The target was quinol monooxygenase YgiN from Pseudonocardia endophytica.

Target sequence: MVARYRTAPADADDVARLLVDYAPQVRDEPGCVSFVAARSPDDPASFVLLEHYRDQSAFDQHVNSEHYAAVARDKIRPLLTERAVEFYDTVE

Starting nanobody, numbered sequentially along the chain: QVQLVESGGGLVQAGGSLRLSCAASGSVSSIYDNGWYRQAPGKERELVAAINVGNGSTYYADSVKGRFTISRDNAKNTVYLQMNSLKPEDTAVYYCAAESKRYGRDYWGQGTQVTVSS

Here is the predicted structure of the unmutated complex.
Amino acid sequence: MVARYRTAPADADDVARLLVDYAPQVRDEPGCVSFVAARSPDDPASFVLLEHYRDQSAFDQHVNSEHYAAVARDKIRPLLTERAVEFYDTVE
Amino acid sequence: QVQLVESGGGLVQAGGSLRLSCAASGSVSSIYDNGWYRQAPGKERELVAAINVGNGSTYYADSVKGRFTISRDNAKNTVYLQMNSLKPEDTAVYYCAAESKRYGRDYWGQGTQVTVSS
């Protein structure tokens, strides 16, 4: 899964801090293979999230988790001006 | 594919109430989150309320807490926004949104106008 975020410039540092807090909680999920949040060096209000879950059930557990609601939905999403998510299957 | 259709908008006096509905059709089993957004003229679209399909947890913007209630009828795949104690500042086009775990994108309705007169 690839997620792309954009914020207002004034909110960009807050979103970065929220992602730092959020990422370890996602990585602690039994079904999370990897989670990387990166910020564009040329556009500090632009972020990409590279998320890999073992299967659909693992993704369901992720979106139903307390930390998804408390951080991703309740704190990060209200600060986003743009949000796009695309799903991929790994080639391996 | 998911299709969303909003209804229930209209003109109401300040202090009044409206109930918005958003009916989903298509690949509805893939929806994991629903939201209501609003956009007033000349302003950015803002998230007003959200509900998680799996666990029922809710989010409200500070500007609507205590006045608006989001709910979902899972059997009908319909999301509601009960808007009480309406203020002129609540005047906007209200959009229903859904997030899908199968298609990895947000789906949006066409919007419904809510106008609150003083």

All structures and binding effects described here are computed estimates, and only experiments could confirm them.

The first design changed the nanobody by Ala50Leu/Tyr59Ser/Gly104Pro. In CDR2, Ala50 had rested against target Arg73 and Tyr59 against target Asp74 and Pro78, while Gly104 in CDR3 grazed target Val85, Glu86 and Phe87. The design scored below the parent sequence and was dropped. It had no reliable binding geometry, so crowding at position 50, loss of the ring at 59 and a stiffer CDR3 all remained possible causes.

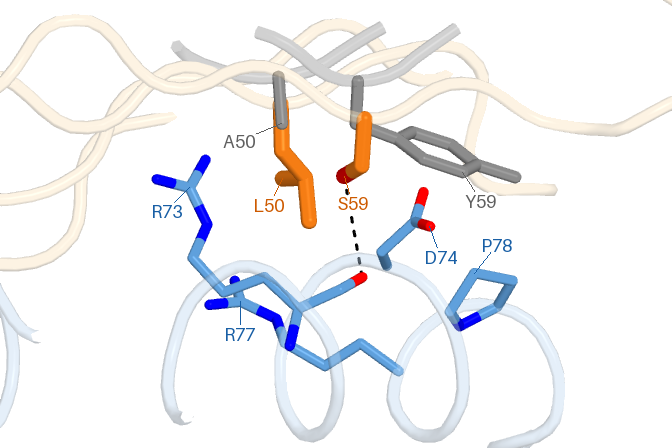
Tyr59Ser and Ala50Leu near target Arg73, Asp74, Arg77 and Pro78, with old side chains gray, new ones orange and target residues blue. These views use one predicted model apiece and draw its polar contacts as dashes; the discussion ignores those that don't recur across predictions.

Tyr32Leu replaced a CDR1 ring that lay against target Phe59 and Val63. Predicted binding was much weaker, and the mutation was discarded. The nanobody could no longer be placed with confidence. Leucine is also hydrophobic, so this patch probably needed the broad, flat face of an aromatic ring.

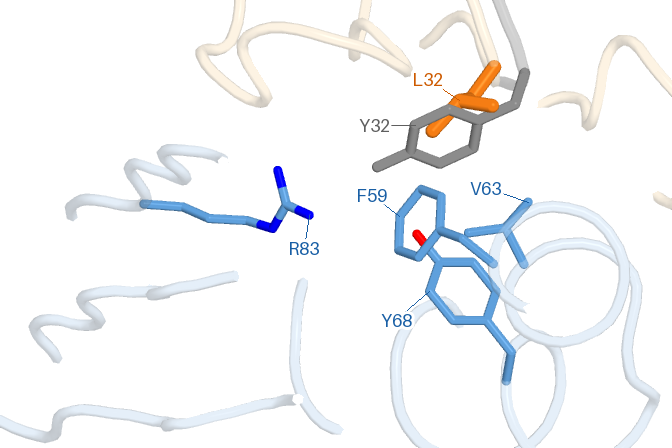
Tyr32Leu with target Phe59, Val63, Tyr68 and Arg83.

Asp33Glu/Asn55Lys altered two polar contacts: the salt bridge from Asp33 in CDR1 to target Arg77, and the hydrogen bond from Asn55 in CDR2 to the backbone of target Asn64. The pair was predicted to be deleterious and was not kept. No dependable complex emerged. Glutamate retains the charge but may reach too far for the bridge, although the lysine could equally have been responsible.

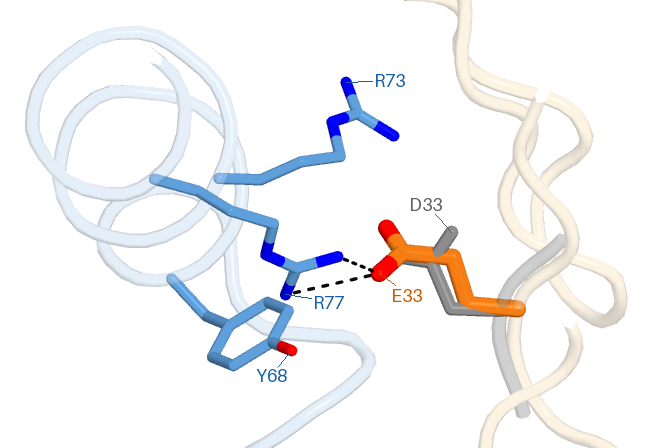
Asp33Glu with target Tyr68, Arg73 and Arg77.

Ser100Ile/Tyr103Lys/Gly104Asn reworked CDR3. Ser100 had brushed target Phe87, Gly104 had skimmed target residues 85 to 87, and Tyr103 had no consistent partner. This combination was expected to hurt, so the parent sequence stayed. The binding mode became uncertain, and the loss of such faint contacts hardly explained it. The loop may have depended on the flexibility of glycine.

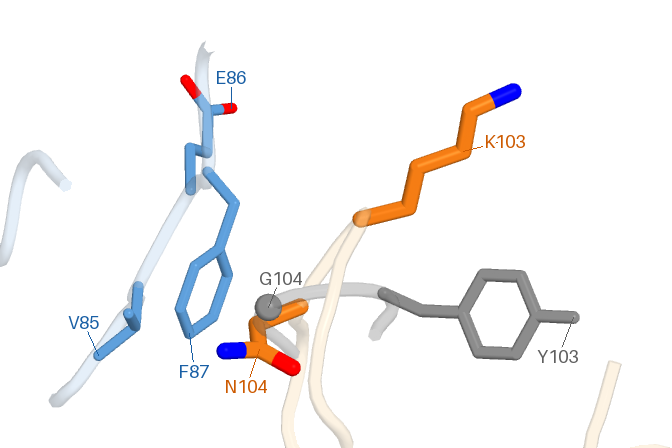
Gly104Asn and Tyr103Lys near target Val85, Glu86 and Phe87.

Tyr32Phe/Gly54Lys/Lys101Ser involved all three loops. Tyr32 had covered target Phe59 and Val63, Gly54 had just reached target Asn64, and Lys101 had leaned on target Phe59 while forming a salt bridge with target Asp60. The modelled interaction got stronger, and this design became the parent sequence.

Phe32 now contacted target Val63 and Tyr68, and Lys54 lay against target Asn64. Ser101 gave up the salt bridge but stayed beside target Phe59 and made a backbone hydrogen bond to target Gln56. No mutation could be credited alone, though the result fitted the idea that position 32 needed its ring more than its hydroxyl.

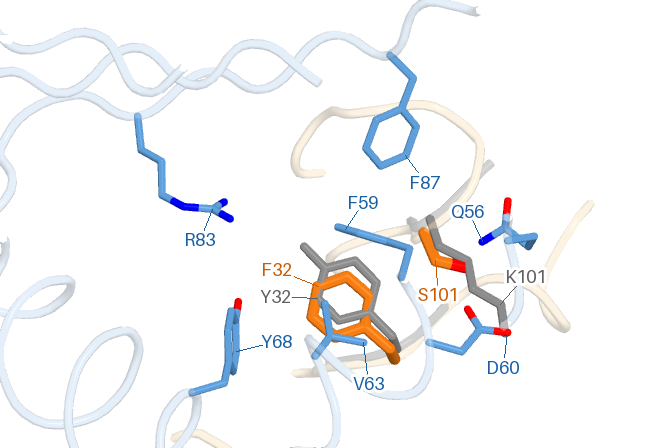
Lys101Ser and Tyr32Phe with target Gln56, Phe59, Asp60, Val63, Tyr68, Arg83 and Phe87.

Asn55Leu removed the CDR2 amide that had hydrogen-bonded to the backbone of target Asn64. It was predicted to be neutral and was not adopted. Leucine settled against the same target residue, perhaps supplying enough surface contact to offset the lost bond.

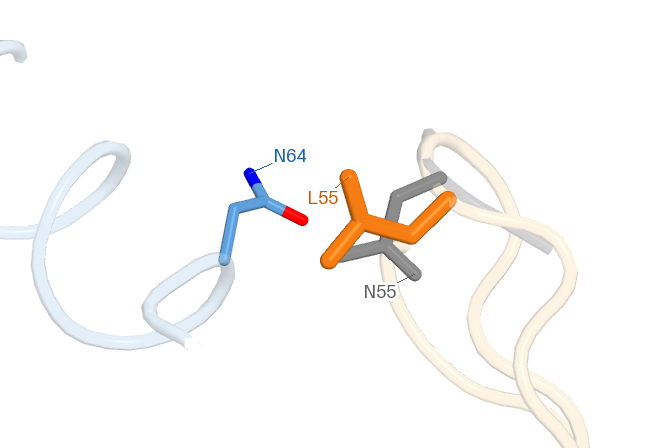
Asn55Leu beside target Asn64.

Tyr59Leu exchanged the CDR2 ring lying on target Asp74 and Pro78 for a branched aliphatic group. The design scored far below the parent sequence and was set aside. Its placement on the target was unreliable. Aromatic rings stack well against proline, and leucine probably could not reproduce that fit.

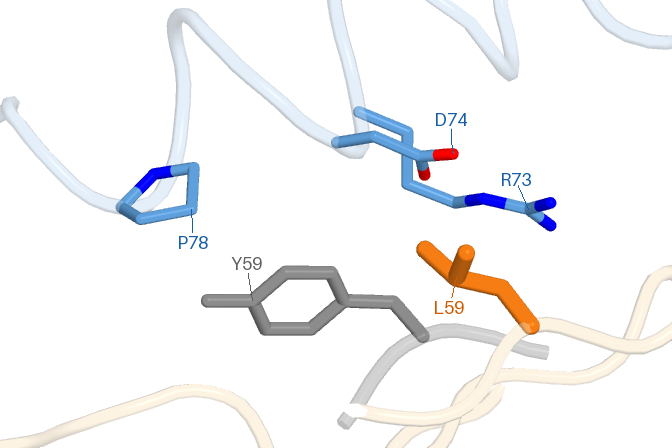
Tyr59Leu with target Arg73, Asp74 and Pro78.

Ser57Asp put a negative charge on a CDR2 residue that held target Arg73 through both backbone and side-chain hydrogen bonds. The mutation was predicted to be strongly deleterious and was rejected. No trustworthy arrangement was found. Although aspartate might seem a natural partner for arginine, the site probably depended on the size and bonding geometry of serine.

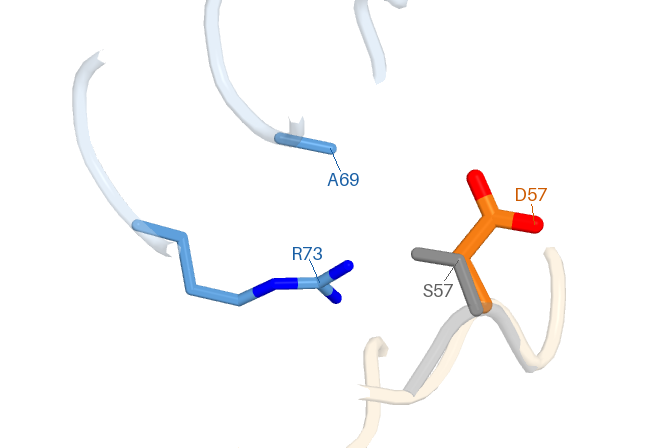
Ser57Asp with target Ala69 and Arg73.

Tyr59Asn/Ser101Lys/Gly104Tyr restored the original lysine alongside two other changes. Tyr59 had contacted target Asp74 and Pro78, Ser101 target Gln56 and Phe59, and Gly104, faintly, target residues 85 to 87. The modelled interaction got much weaker, leaving the parent sequence in place. The complex was poorly defined. Losing Tyr59 might have been enough, given the leucine result, but the CDR3 mutations could have contributed.

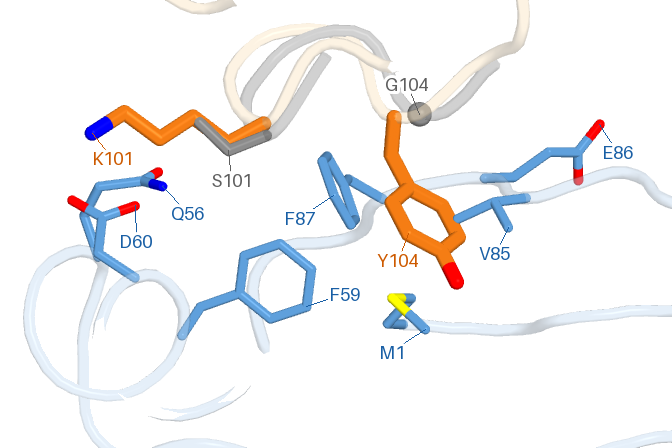
Gly104Tyr and Ser101Lys, laid onto the parent's pose, with target Met1, Gln56, Phe59, Asp60, Val85, Glu86 and Phe87.

Glu99Leu took away a CDR3 carboxylate that formed salt bridges with target Arg77 and Arg83 and a hydrogen bond with target Tyr68. Predicted binding was stronger, and the mutation was carried into the parent sequence.

Leu99 made only light contact with those three residues, so the contacts alone did not explain the gain. Burying a charge means stripping away its water, and the glutamate's bonds may not have repaid that cost. Leucine could occupy the space without the same penalty.

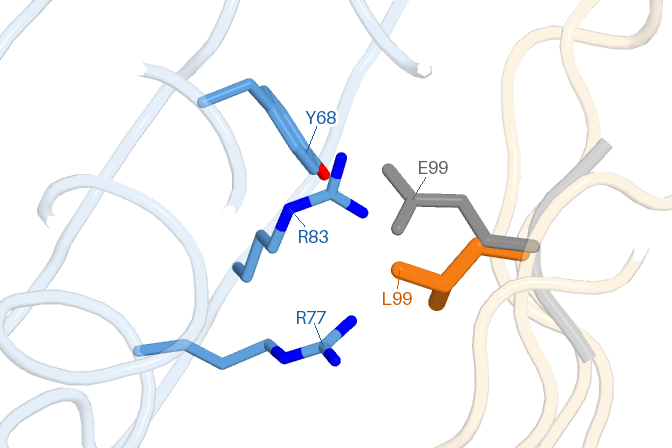
Glu99Leu among target Tyr68, Arg77 and Arg83.

Leu99Ser/Arg102Gly shrank two CDR3 residues. Leu99 had sat loosely among target Tyr68, Arg77 and Arg83, and Arg102 had rested on target Gln56. The design was expected to hurt considerably and went no further. Ser99 only grazed target Arg83, Gly102 had no lasting contact, and nanobody Ser101 lost its backbone bond to target Gln56. An unfilled space, a looser loop or both could have caused the decline.

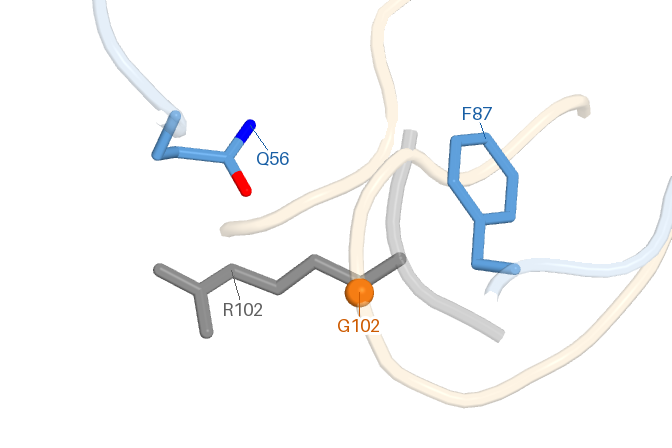
Arg102Gly with target Gln56 and Phe87.

In Asn55Tyr/Tyr59Ile/Arg102Ser, the outgoing residues were Asn55, now only lightly touching target Asn64; Tyr59, spanning target Arg73, Asp74 and Pro78; and Arg102, against target Gln56. Predicted binding was far weaker, and the parent sequence was retained. No credible docked structure resulted. As with each earlier replacement of Tyr59, loss of the ring was a likely cause, though it was not isolated here.

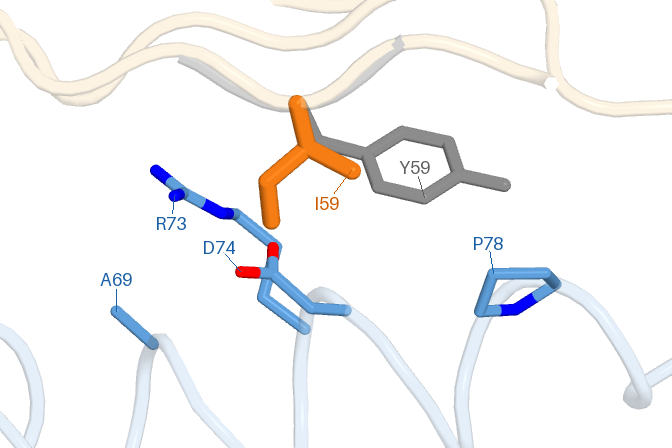
Tyr59Ile, laid onto the parent's pose, with target Ala69, Arg73, Asp74 and Pro78.

Val28Thr changed a CDR1 residue with no regular target contact. The design scored about level with the parent sequence and was not taken up. Threonine likewise stayed clear of the target, which probably explained why a similarly shaped side chain made little difference.

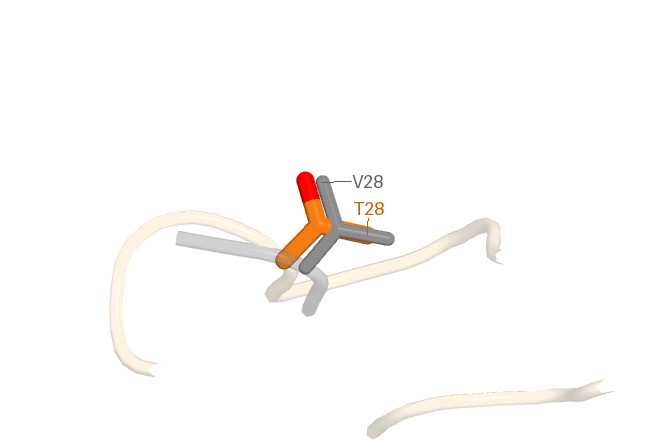
Val28Thr, with no target residue close enough to be drawn.

Tyr103Arg placed a positive charge at a CDR3 position that had brushed target Phe87. The modelled interaction got weaker, and the mutation was left out. Arg103 found no stable partner, but contacts shifted along the loop. Nanobody Leu99 closed in on target Arg83 and Gly104 formed a backbone-to-backbone hydrogen bond with target Val85, while Ser101 and Arg102 lost their hold on target Gln56. That trade may have been unfavorable, or the added charge may have suited an arginine-rich surface poorly.

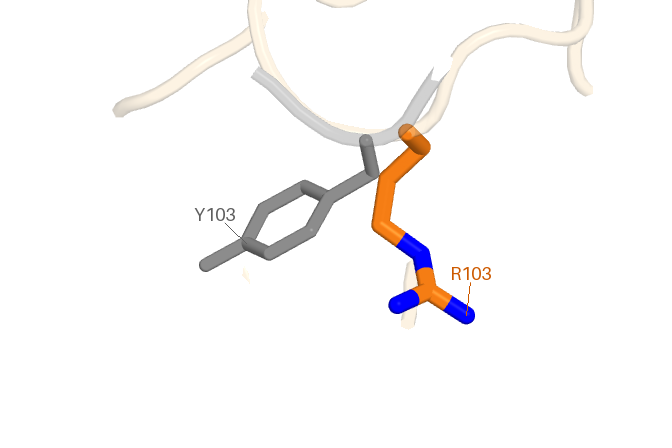
Tyr103Arg, with no target residue near enough to be shown.

Asn55Leu/Tyr103Asp replaced two residues with only glancing contacts, Asn55 with target Asn64 and Tyr103 with target Phe87. The pair was predicted to be beneficial and gave a new parent sequence.

Leu55 lay against target Asn64, while Asp103 had no persistent partner. Nanobody Leu99 gained firmer contact with target Arg83, and Ser101 added a hydrogen bond to target Asp60, although Arg102 left target Gln56. Asp103 may have helped through overall charge or loop shape. However, the neutral result for Asn55Leu came from an earlier parent, so the credit could not be assigned.

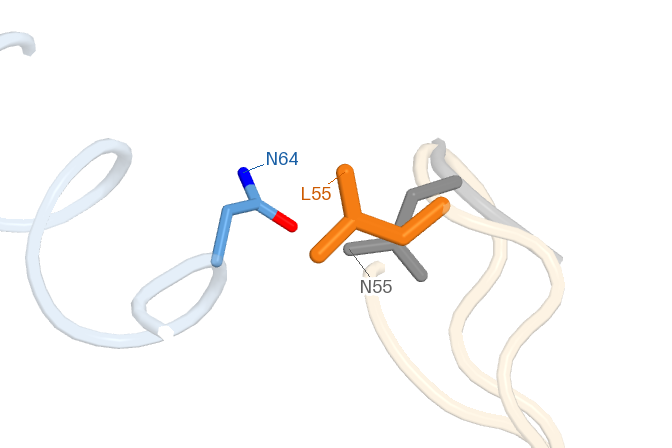
Asn55Leu next to target Asn64.

Thr58Ser removed a methyl group from a CDR2 residue whose backbone hydrogen-bonded to target Arg73. Predicted binding was essentially unchanged, and threonine was kept. Ser58 made only slight contact with that arginine, suggesting that the bond was dispensable while neighboring Ser57 remained.

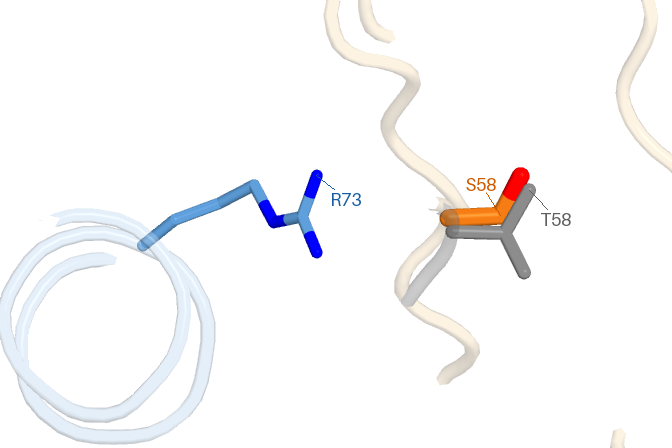
Thr58Ser beside target Arg73.

The best design overall carried Tyr32Phe/Gly54Lys/Asn55Leu/Glu99Leu/Lys101Ser/Tyr103Asp. It scored far above the starting nanobody, and its interface was predicted with confidence.

Final sequence: QVQLVESGGGLVQAGGSLRLSCAASGSVSSIFDNGWYRQAPGKERELVAAINVKLGSTYYADSVKGRFTISRDNAKNTVYLQMNSLKPEDTAVYYCAALSSRDGRDYWGQGTQVTVSS

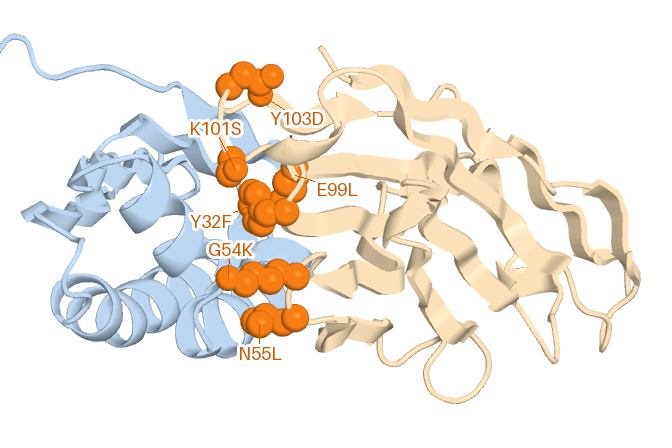
The whole final complex, with the target pale blue, the nanobody pale orange and side chains that differ from the start as orange spheres.

On this largely helical face of the target, the predictions favored two aromatic anchors from the nanobody: Phe32 against target Val63 and Tyr68, and Tyr59 across target Arg73, Asp74 and Pro78. Leucine substituted poorly for either ring.

Around the target's arginines, the favored design used a mix of polar and nonpolar partners. Target Arg73 was met by small Ala50 and hydrogen bonds from Ser57 and Thr58, Arg77 by Asp33 and framework Leu47, and Arg83 by Asp106 and Leu99. The models preferred leucine to glutamate at nanobody position 99 and serine to aspartate at 57, so a nearby arginine was not reason enough to add an acid.

Elsewhere, the predictions supported a small polar Ser101 against target Gln56, Phe59 and Asp60, and Asn52, Lys54 and Leu55 around target Asn64, though none was shown to help on its own. Nanobody positions 28 and 58 tolerated conservative changes. The predictions argued against losing either aromatic anchor, putting aspartate at 57 or arginine at 103, and shrinking 99 and 102 together. Less certainly, since the evidence came from combined mutations, they favored leaving Asp33, Ala50 and Gly104 as they were.